# Fitting a nanobody to a PepSY domain-containing protein

How can one binder satisfy a helix carrying both acidic and basic side chains, a strand with exposed backbone groups, and a cluster of hydrophobic residues? That is the problem a nanobody faces at this site on a PepSY domain-containing protein from Actinomycetaceae. All structures and binding outcomes here are predicted, not measured.

Target: MSWPHISVEIDQSHTIKTIISGLTTYLEAPTLAEARQKASAYIGQYATKLGRTLTVKVSDPEGKWTIKVAPDGTVSGLPTVKRSFFARKRSRHAR

Starting nanobody: QVKLQESGGGLVQPGESLTLSCAVSVRISSLSSLGWYRQAPGKQREMVASITSSGSTAYLDSVKGRFTVSRDNTKNTVKLQMNSLKPEDTAIYYCNAANFEGWDSENYWGQGTQVTVSS

Numbering is sequential along each chain, not by an antibody scheme. Each trial edits the parent, meaning the best design so far, and its edits carry forward only if the prediction improves.

## T52K and W103N

In the binder's CDR2 loop, Thr52 hydrogen-bonds to target Glu34. In CDR3, Trp103 nestles among target Ile10, Arg36, Val58, Trp65 and Ile67 and hydrogen-bonds to Asp60. Do T52K and W103N weaken or strengthen binding?

They greatly weaken predicted binding, and no reliable docked arrangement emerges. Asparagine probably cannot fill the space of the indole ring, though the lysine may share the blame.

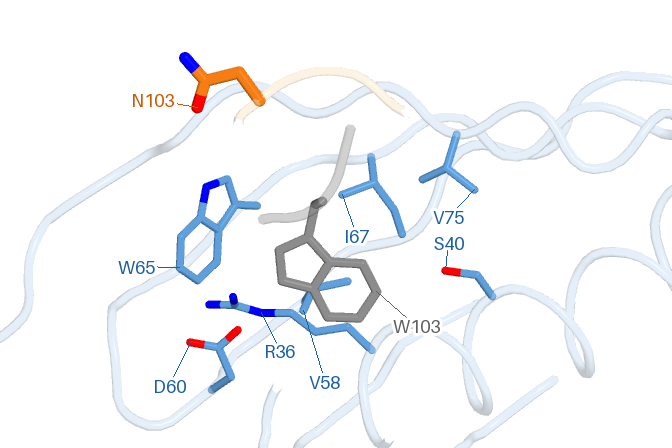
W103N overlaid on the parent's pose, with the old side chain gray, the new one orange and target residues, including Asp60, Trp65 and Ile67, blue. Here and below, any dashes link polar atoms that lie close in one sampled model; the text counts only contacts that most of the models share.

## T52H, W103Q and S105N

Binder Thr52 again starts against target Glu34, and Trp103 in the hydrophobic cluster, while Ser105 hydrogen-bonds to the backbone of target Val75. Are T52H, W103Q and S105N harmful or helpful to the complex?

Very harmful, by prediction. The binder cannot be placed with confidence. Another small polar substitute for tryptophan is a plausible cause, but it is not tested alone.

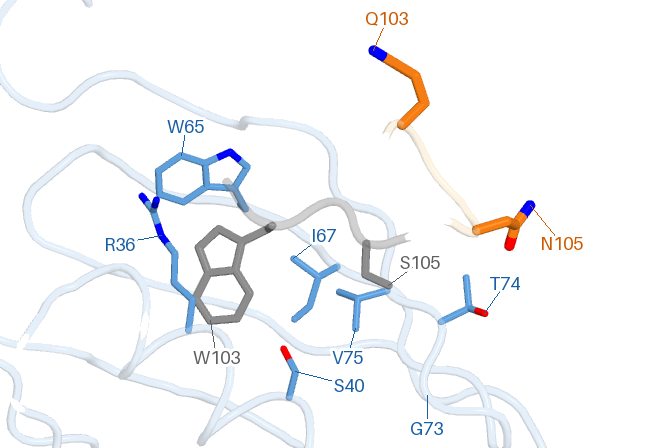
W103Q and S105N overlaid on the parent's pose, near target Trp65, Ile67 and Val75.

## A58L and D104S

Binder Ala58 has no consistent partner, and Asp104 hydrogen-bonds to the backbone of target Gly77. Are A58L and D104S likely to reinforce the interaction?

Yes, it is predicted to be reinforced, and this variant becomes the parent. Leu58 reaches target Ala41 and Tyr42, binder Ser56 gains a hydrogen bond to target Lys38, and Ser104 only grazes target Val75. Added nonpolar contact with the helix may outweigh the lost hydrogen bond.

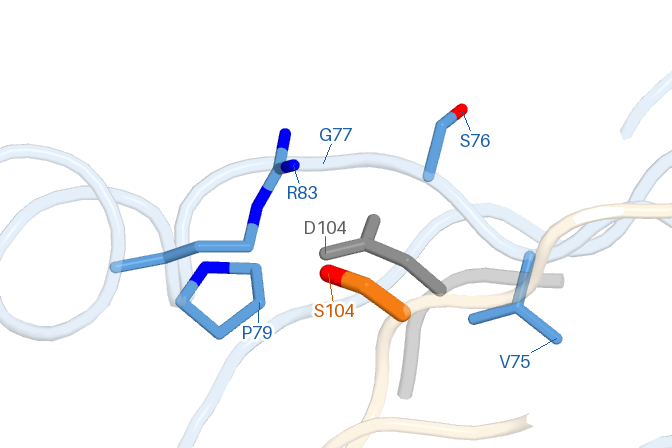
D104S beside target Val75, Ser76 and Gly77.

## S32R and S105T

Binder Ser32, in CDR1, rests on target Gln37, and Ser105 bonds to the target's Val75 backbone. Is the S32R and S105T variant a tighter or looser binder than the parent?

Looser, as modelled. Arg32 lies against target Ala33. Thr105 keeps the hydrogen bond, but binder Phe100 loses contact with target Val75. Extra bulk at either position may shift the fit, despite new framework contacts.

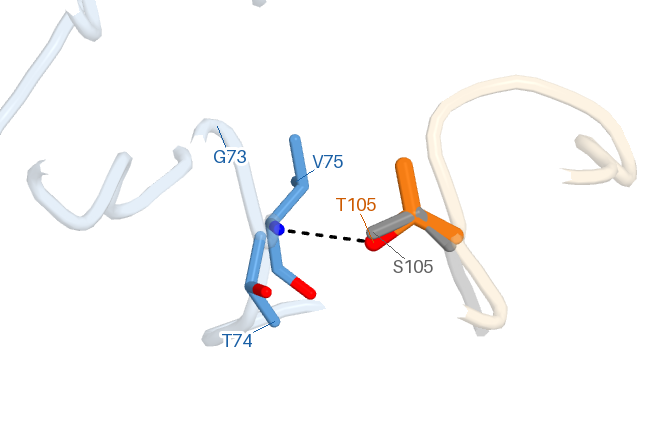
S105T beside target Gly73, Thr74 and Val75.

## S53T, S54Y and L58E

Binder Ser53 and Ser54 both hydrogen-bond to target Glu34, while Leu58 covers target Ala41 and Tyr42. Would S53T, S54Y and L58E compromise the binder's hold?

Yes, the predicted hold suffers severely. Thr53 has no stable contact, Tyr54 merely leans on Glu34, and Glu58 skims target Lys38 and Gln45. Binder Ser56 switches from Lys38 to Glu34, apparently too little to replace the lost hydrogen bonds and nonpolar packing.

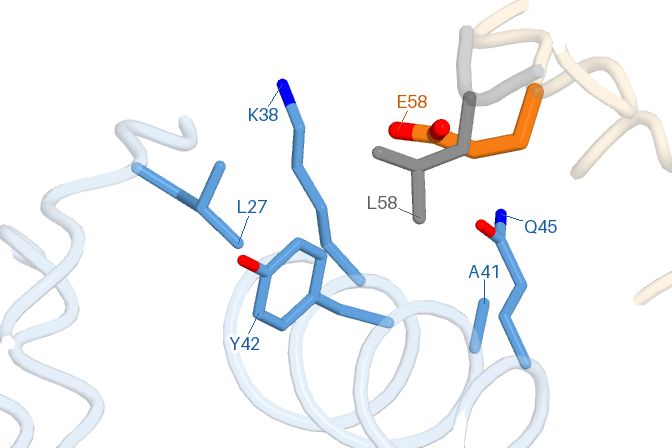
L58E near target Lys38, Ala41, Tyr42 and Gln45.

## S50T, S104L and S105G

Binder Ser50 brushes target Ala41, and Ser104 brushes target Val75, whose backbone bonds to Ser105. Imagine the parent with only S50T, S104L and S105G. How would its affinity compare?

Predicted affinity is much lower. Leu104 finds target Leu78, but Thr50 has no lasting contact and Gly105 loses the hydrogen bond. Glycine lacks a hydroxyl and adds flexibility, which may loosen CDR3 from the strand.

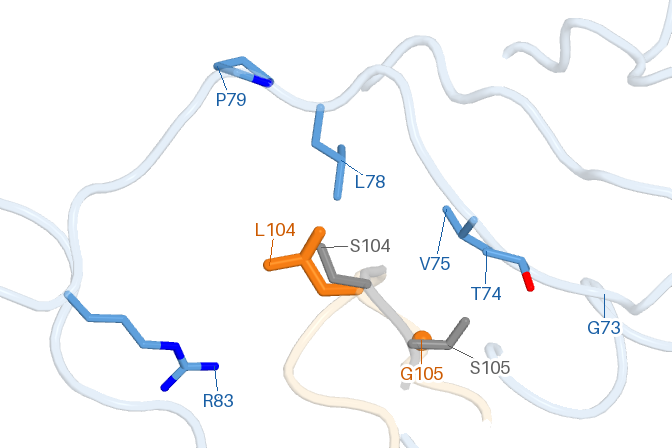
S104L and S105G near target Val75 and Leu78.

## T52D, L58Q and S104Q

Binder Thr52 bonds to target Glu34, Leu58 lies on target Ala41 and Tyr42, and Ser104 scarcely reaches target Val75. Do T52D, L58Q and S104Q weaken or strengthen binding?

They strengthen predicted binding, and all three carry forward. Asp52 forms a salt bridge with target Lys38 and touches Pro30, while Gln58 hydrogen-bonds to that lysine's backbone. Gln104 rests on target Ser76 and bonds to the Gly77 backbone. These gains seem to outweigh placing Asp52 near the like-charged Glu34 and losing hydrogen bonds from binder Ser54 and Tyr59.

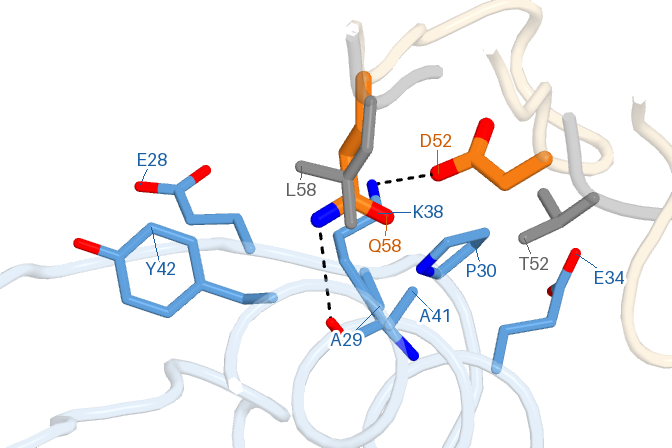
L58Q and T52D around target Pro30, Glu34 and Lys38.

## S33A, Q58L and F100I

Binder Ser33 hydrogen-bonds to target Gln37, and Gln58 to the target's Lys38 backbone. Phe100 contacts target Arg36, Gln37, Ser40 and Val75. Are S33A, Q58L and F100I harmful or helpful?

Helpful in the computed complex, giving a new parent. Binder Ala33 still touches Gln37, Leu58 lies against target Lys38 and Tyr42, and Ile100 meets target Ala33, Arg36, Gln37 and Val75. Binder Tyr59, Trp103 and Asn107 gain hydrogen bonds to target Gln45, Ser76 and Thr74, respectively. This suggests better seating overall, though no single edit can claim it.

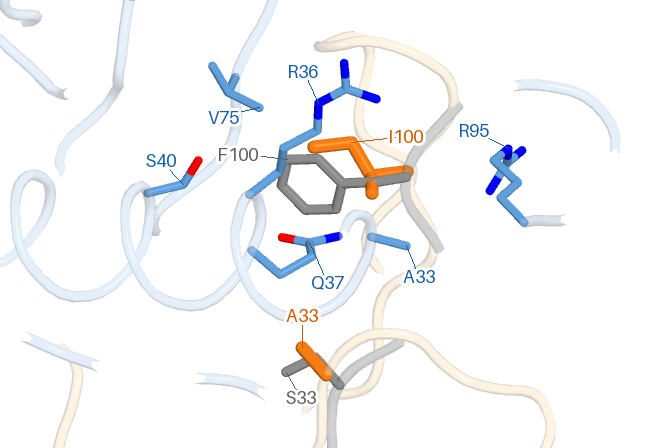
F100I and S33A near target Ala33, Arg36, Gln37 and Val75.

## A98L and Q104H

Binder Ala98 lightly touches target Gln37, and Gln104 engages target Ser76 and Gly77. Are A98L and Q104H likely to reinforce the interaction?

No, it is predicted to be badly undermined. Leu98 presses on Gln37, His104 only grazes target Val75, and binder Trp103 loses its backbone bond to Ser76. A weakened attachment to the strand is the likely cost.

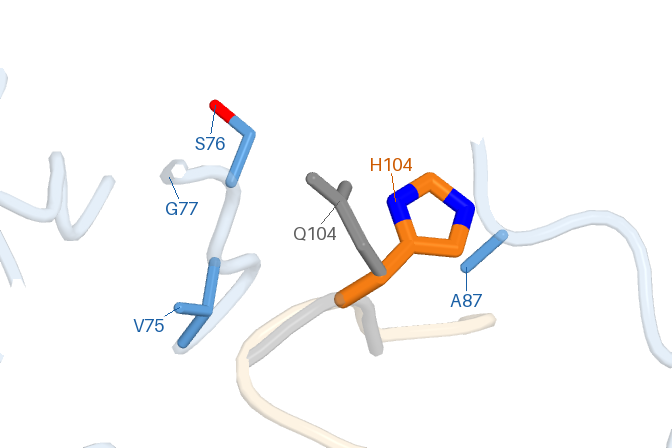
Q104H beside target Val75, Ser76 and Gly77.

## S32L, W103E and N107G

Binder Ser32 touches target Ala33 and Gln37, Trp103 occupies the hydrophobic cluster, and Asn107 bonds to target Thr74. Do S32L, W103E and N107G make a tighter or looser binder?

A far looser one is predicted, with no dependable binding geometry. Glutamate would put a charge among nonpolar residues and beside target Asp60, making it the leading suspect of the three.

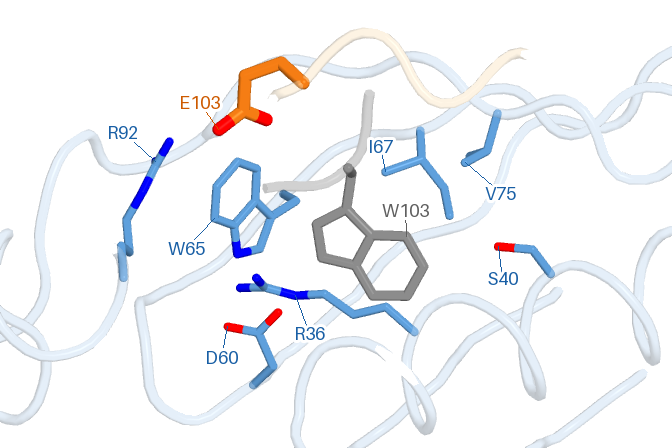
W103E overlaid on the parent's pose, near target Arg36, Asp60 and Trp65.

## S53I and N99L

Binder Ser53 hydrogen-bonds to target Glu34 through both backbone and side chain, and Asn99 skims target Gln37. Would S53I and N99L compromise the hold?

Yes, the modelled hold weakens sharply. Ile53 touches Glu34 without either bond, Leu99 finds no regular partner, and binder Asp52 loses its packing against target Pro30 and Lys38. Replacing a hydroxyl with hydrocarbon beside a carboxylate probably unsettles CDR2.

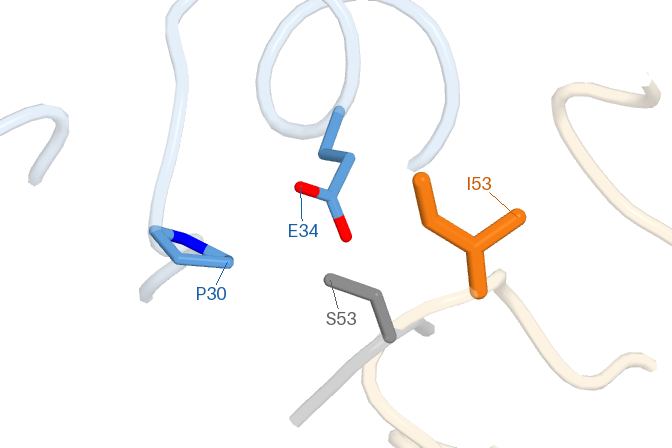
S53I beside target Pro30 and Glu34.

## L31Y, S32R and G102A

Binder Leu31 brushes target Glu34, Ser32 rests on target Ala33 and Gln37, and Gly102 just reaches target Arg36 and Trp65. Imagine introducing L31Y, S32R and G102A. How would affinity compare?

It is expected to be lower. Ala102 sits against Trp65, but Tyr31 makes no sustained contact and Arg32 only grazes Glu34. Binder Asp52 and Leu58 lose packing against target Lys38 while other contacts form, so the cause is unclear.

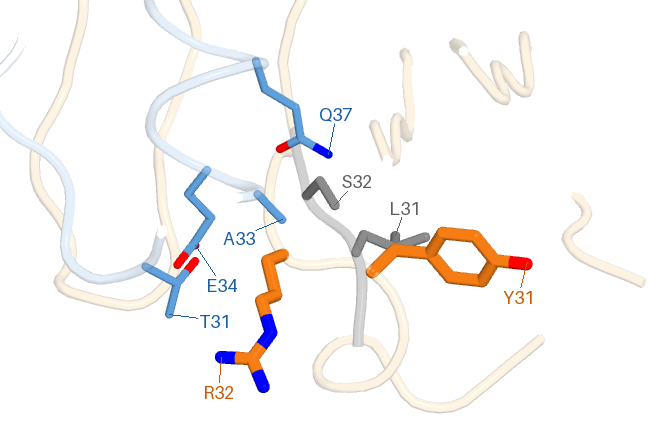
S32R and L31Y near target Ala33, Glu34 and Gln37.

## S56T, Y59H and N99R

Binder Ser56 hydrogen-bonds to target Lys38, the Tyr59 backbone bonds to target Gln45, and Asn99 skims target Gln37. Do S56T, Y59H and N99R weaken or strengthen binding?

Neither; predicted binding is about steady, and the parent stays. Each new residue touches the same partner only lightly, while binder Ser32 gains a hydrogen bond to Gln37. Either that compensates, or the two lost bonds contribute little.

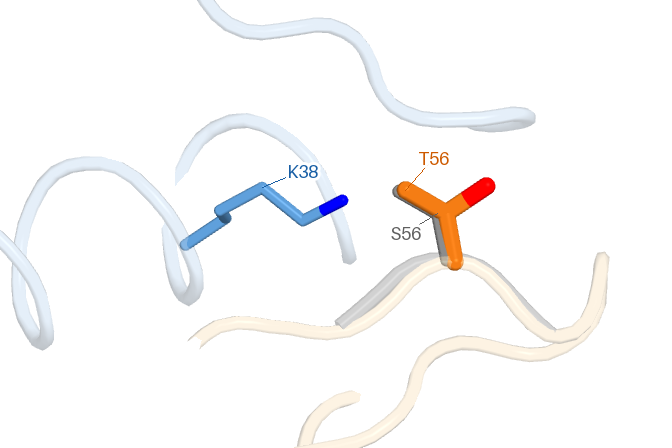
S56T beside target Lys38.

## L58A and S105W

Binder Leu58 lies against target Lys38 and Tyr42, and Ser105 bonds to the target's Val75 backbone through both backbone and hydroxyl. Are L58A and S105W harmful or helpful?

The prediction finds them very harmful and yields no trustworthy complex. The starting design docks with Ala58, so crowding by tryptophan at the strand is the likelier cause, perhaps compounded by lost leucine packing.

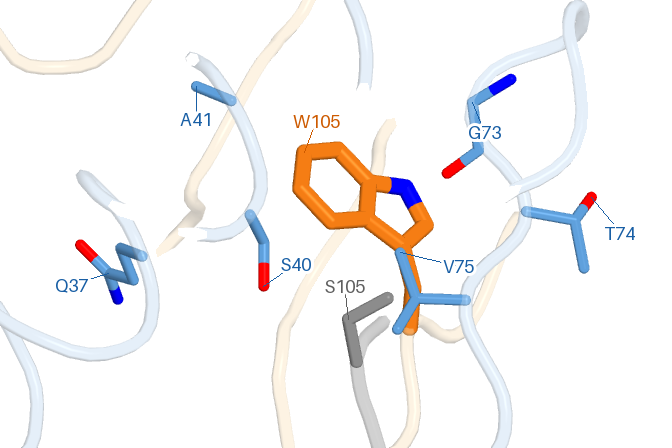
S105W with target Gln37, Ser40, Thr74 and Val75.

## S32R, A33S and S54Y

Binder Ser32 touches target Ala33 and Gln37, the binder's own Ala33 also meets Gln37, and Ser54 rests on target Pro30. Are S32R, A33S and S54Y likely to reinforce the interaction?

No, a large loss is predicted. Arg32 forms a salt bridge with target Glu34, Ser33 stays on Gln37, and Tyr54 spreads over target Pro30, Thr31 and Glu34. However, binder Asp52 loses its packing and its salt bridge to target Lys38. The larger side chains may gain contacts by displacing more valuable ones.

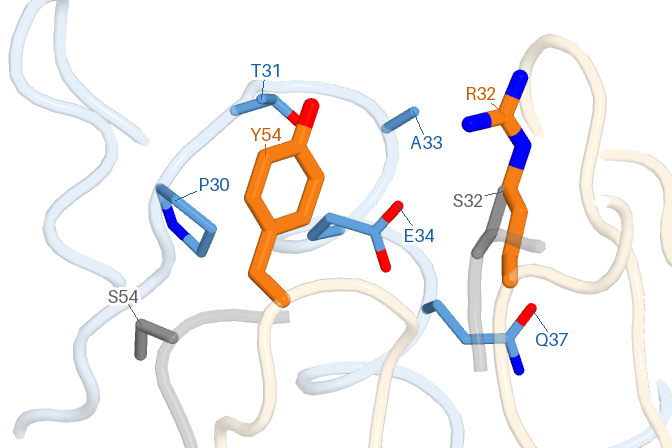
S32R and S54Y near target Pro30, Thr31, Ala33 and Glu34.

## D52Q, E101W and N107Y

Binder Asp52 pairs with target Lys38, Glu101 has no settled partner, and Asn107 hydrogen-bonds to target Thr74. Is the D52Q, E101W and N107Y variant tighter or looser than the parent?

Much looser, as computed. Gln52 bonds to target Gln37 and the Glu34 backbone, Trp101 meets target Arg83, and Tyr107 touches Thr74 without a hydrogen bond. The salt bridge disappears, along with binder Ser32's packing and Ser53's backbone bond, and the new contacts apparently fail to compensate.

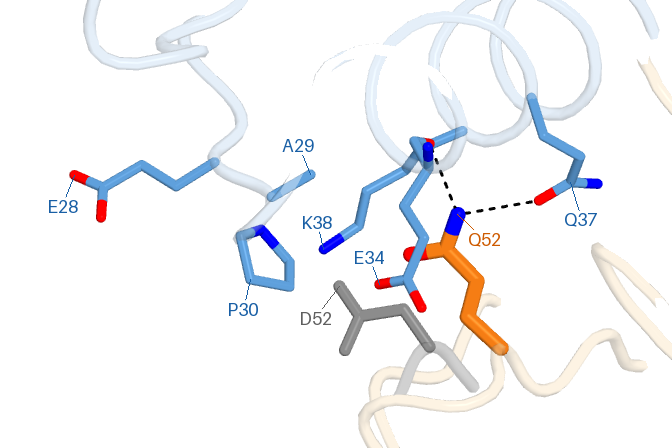
D52Q near target Pro30, Glu34, Gln37 and Lys38.

## What this target wants

The best design carries S33A, T52D, A58L, F100I and D104Q. It is predicted to bind far better than the starting nanobody, with a confidently modelled interface.

Final nanobody: QVKLQESGGGLVQPGESLTLSCAVSVRISSLSALGWYRQAPGKQREMVASIDSSGSTLYLDSVKGRFTVSRDNTKNTVKLQMNSLKPEDTAIYYCNAANIEGWQSENYWGQGTQVTVSS

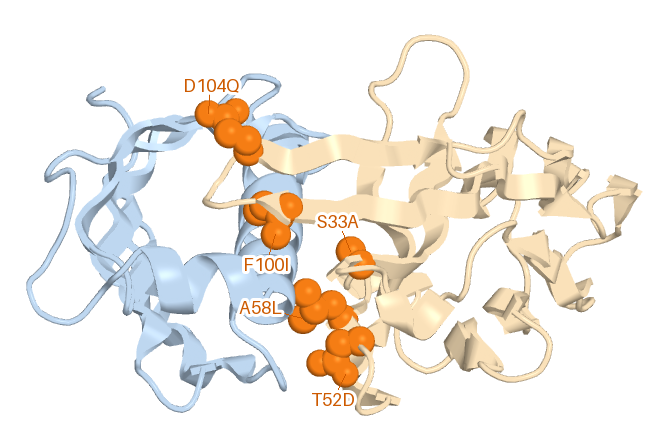
The final complex, with the target pale blue, the binder pale orange and side chains that differ from the start as orange spheres.

Because edits always come in groups, preferences at single positions are inferences. In the binder's CDR3, the predictions favor the large aromatic Trp103 in the target's hydrophobic cluster and the small hydroxyl-bearing Ser105 against the target's Val75 backbone. Polar Gln104 and Asn107 add hydrogen bonds along that strand, and nonpolar Ile100 spans strand and helix.

Along the helix, they favor an acidic binder Asp52 for target Lys38, a hydrogen-bond donor such as Ser53 for target Glu34, and small residues at binder positions 32, 33 and 54. Binder position 58 appears to suit an uncharged side chain long enough to reach the helix: leucine in the best design, though glutamine also features in an improvement.

The predictions argue against smaller polar or charged replacements for Trp103, changes to Ser53 or Ser105, and bulk at binder positions 32 and 54. They also warn against adding contacts at the expense of the Lys38 salt bridge or the hydrogen bonds to the Val75 backbone.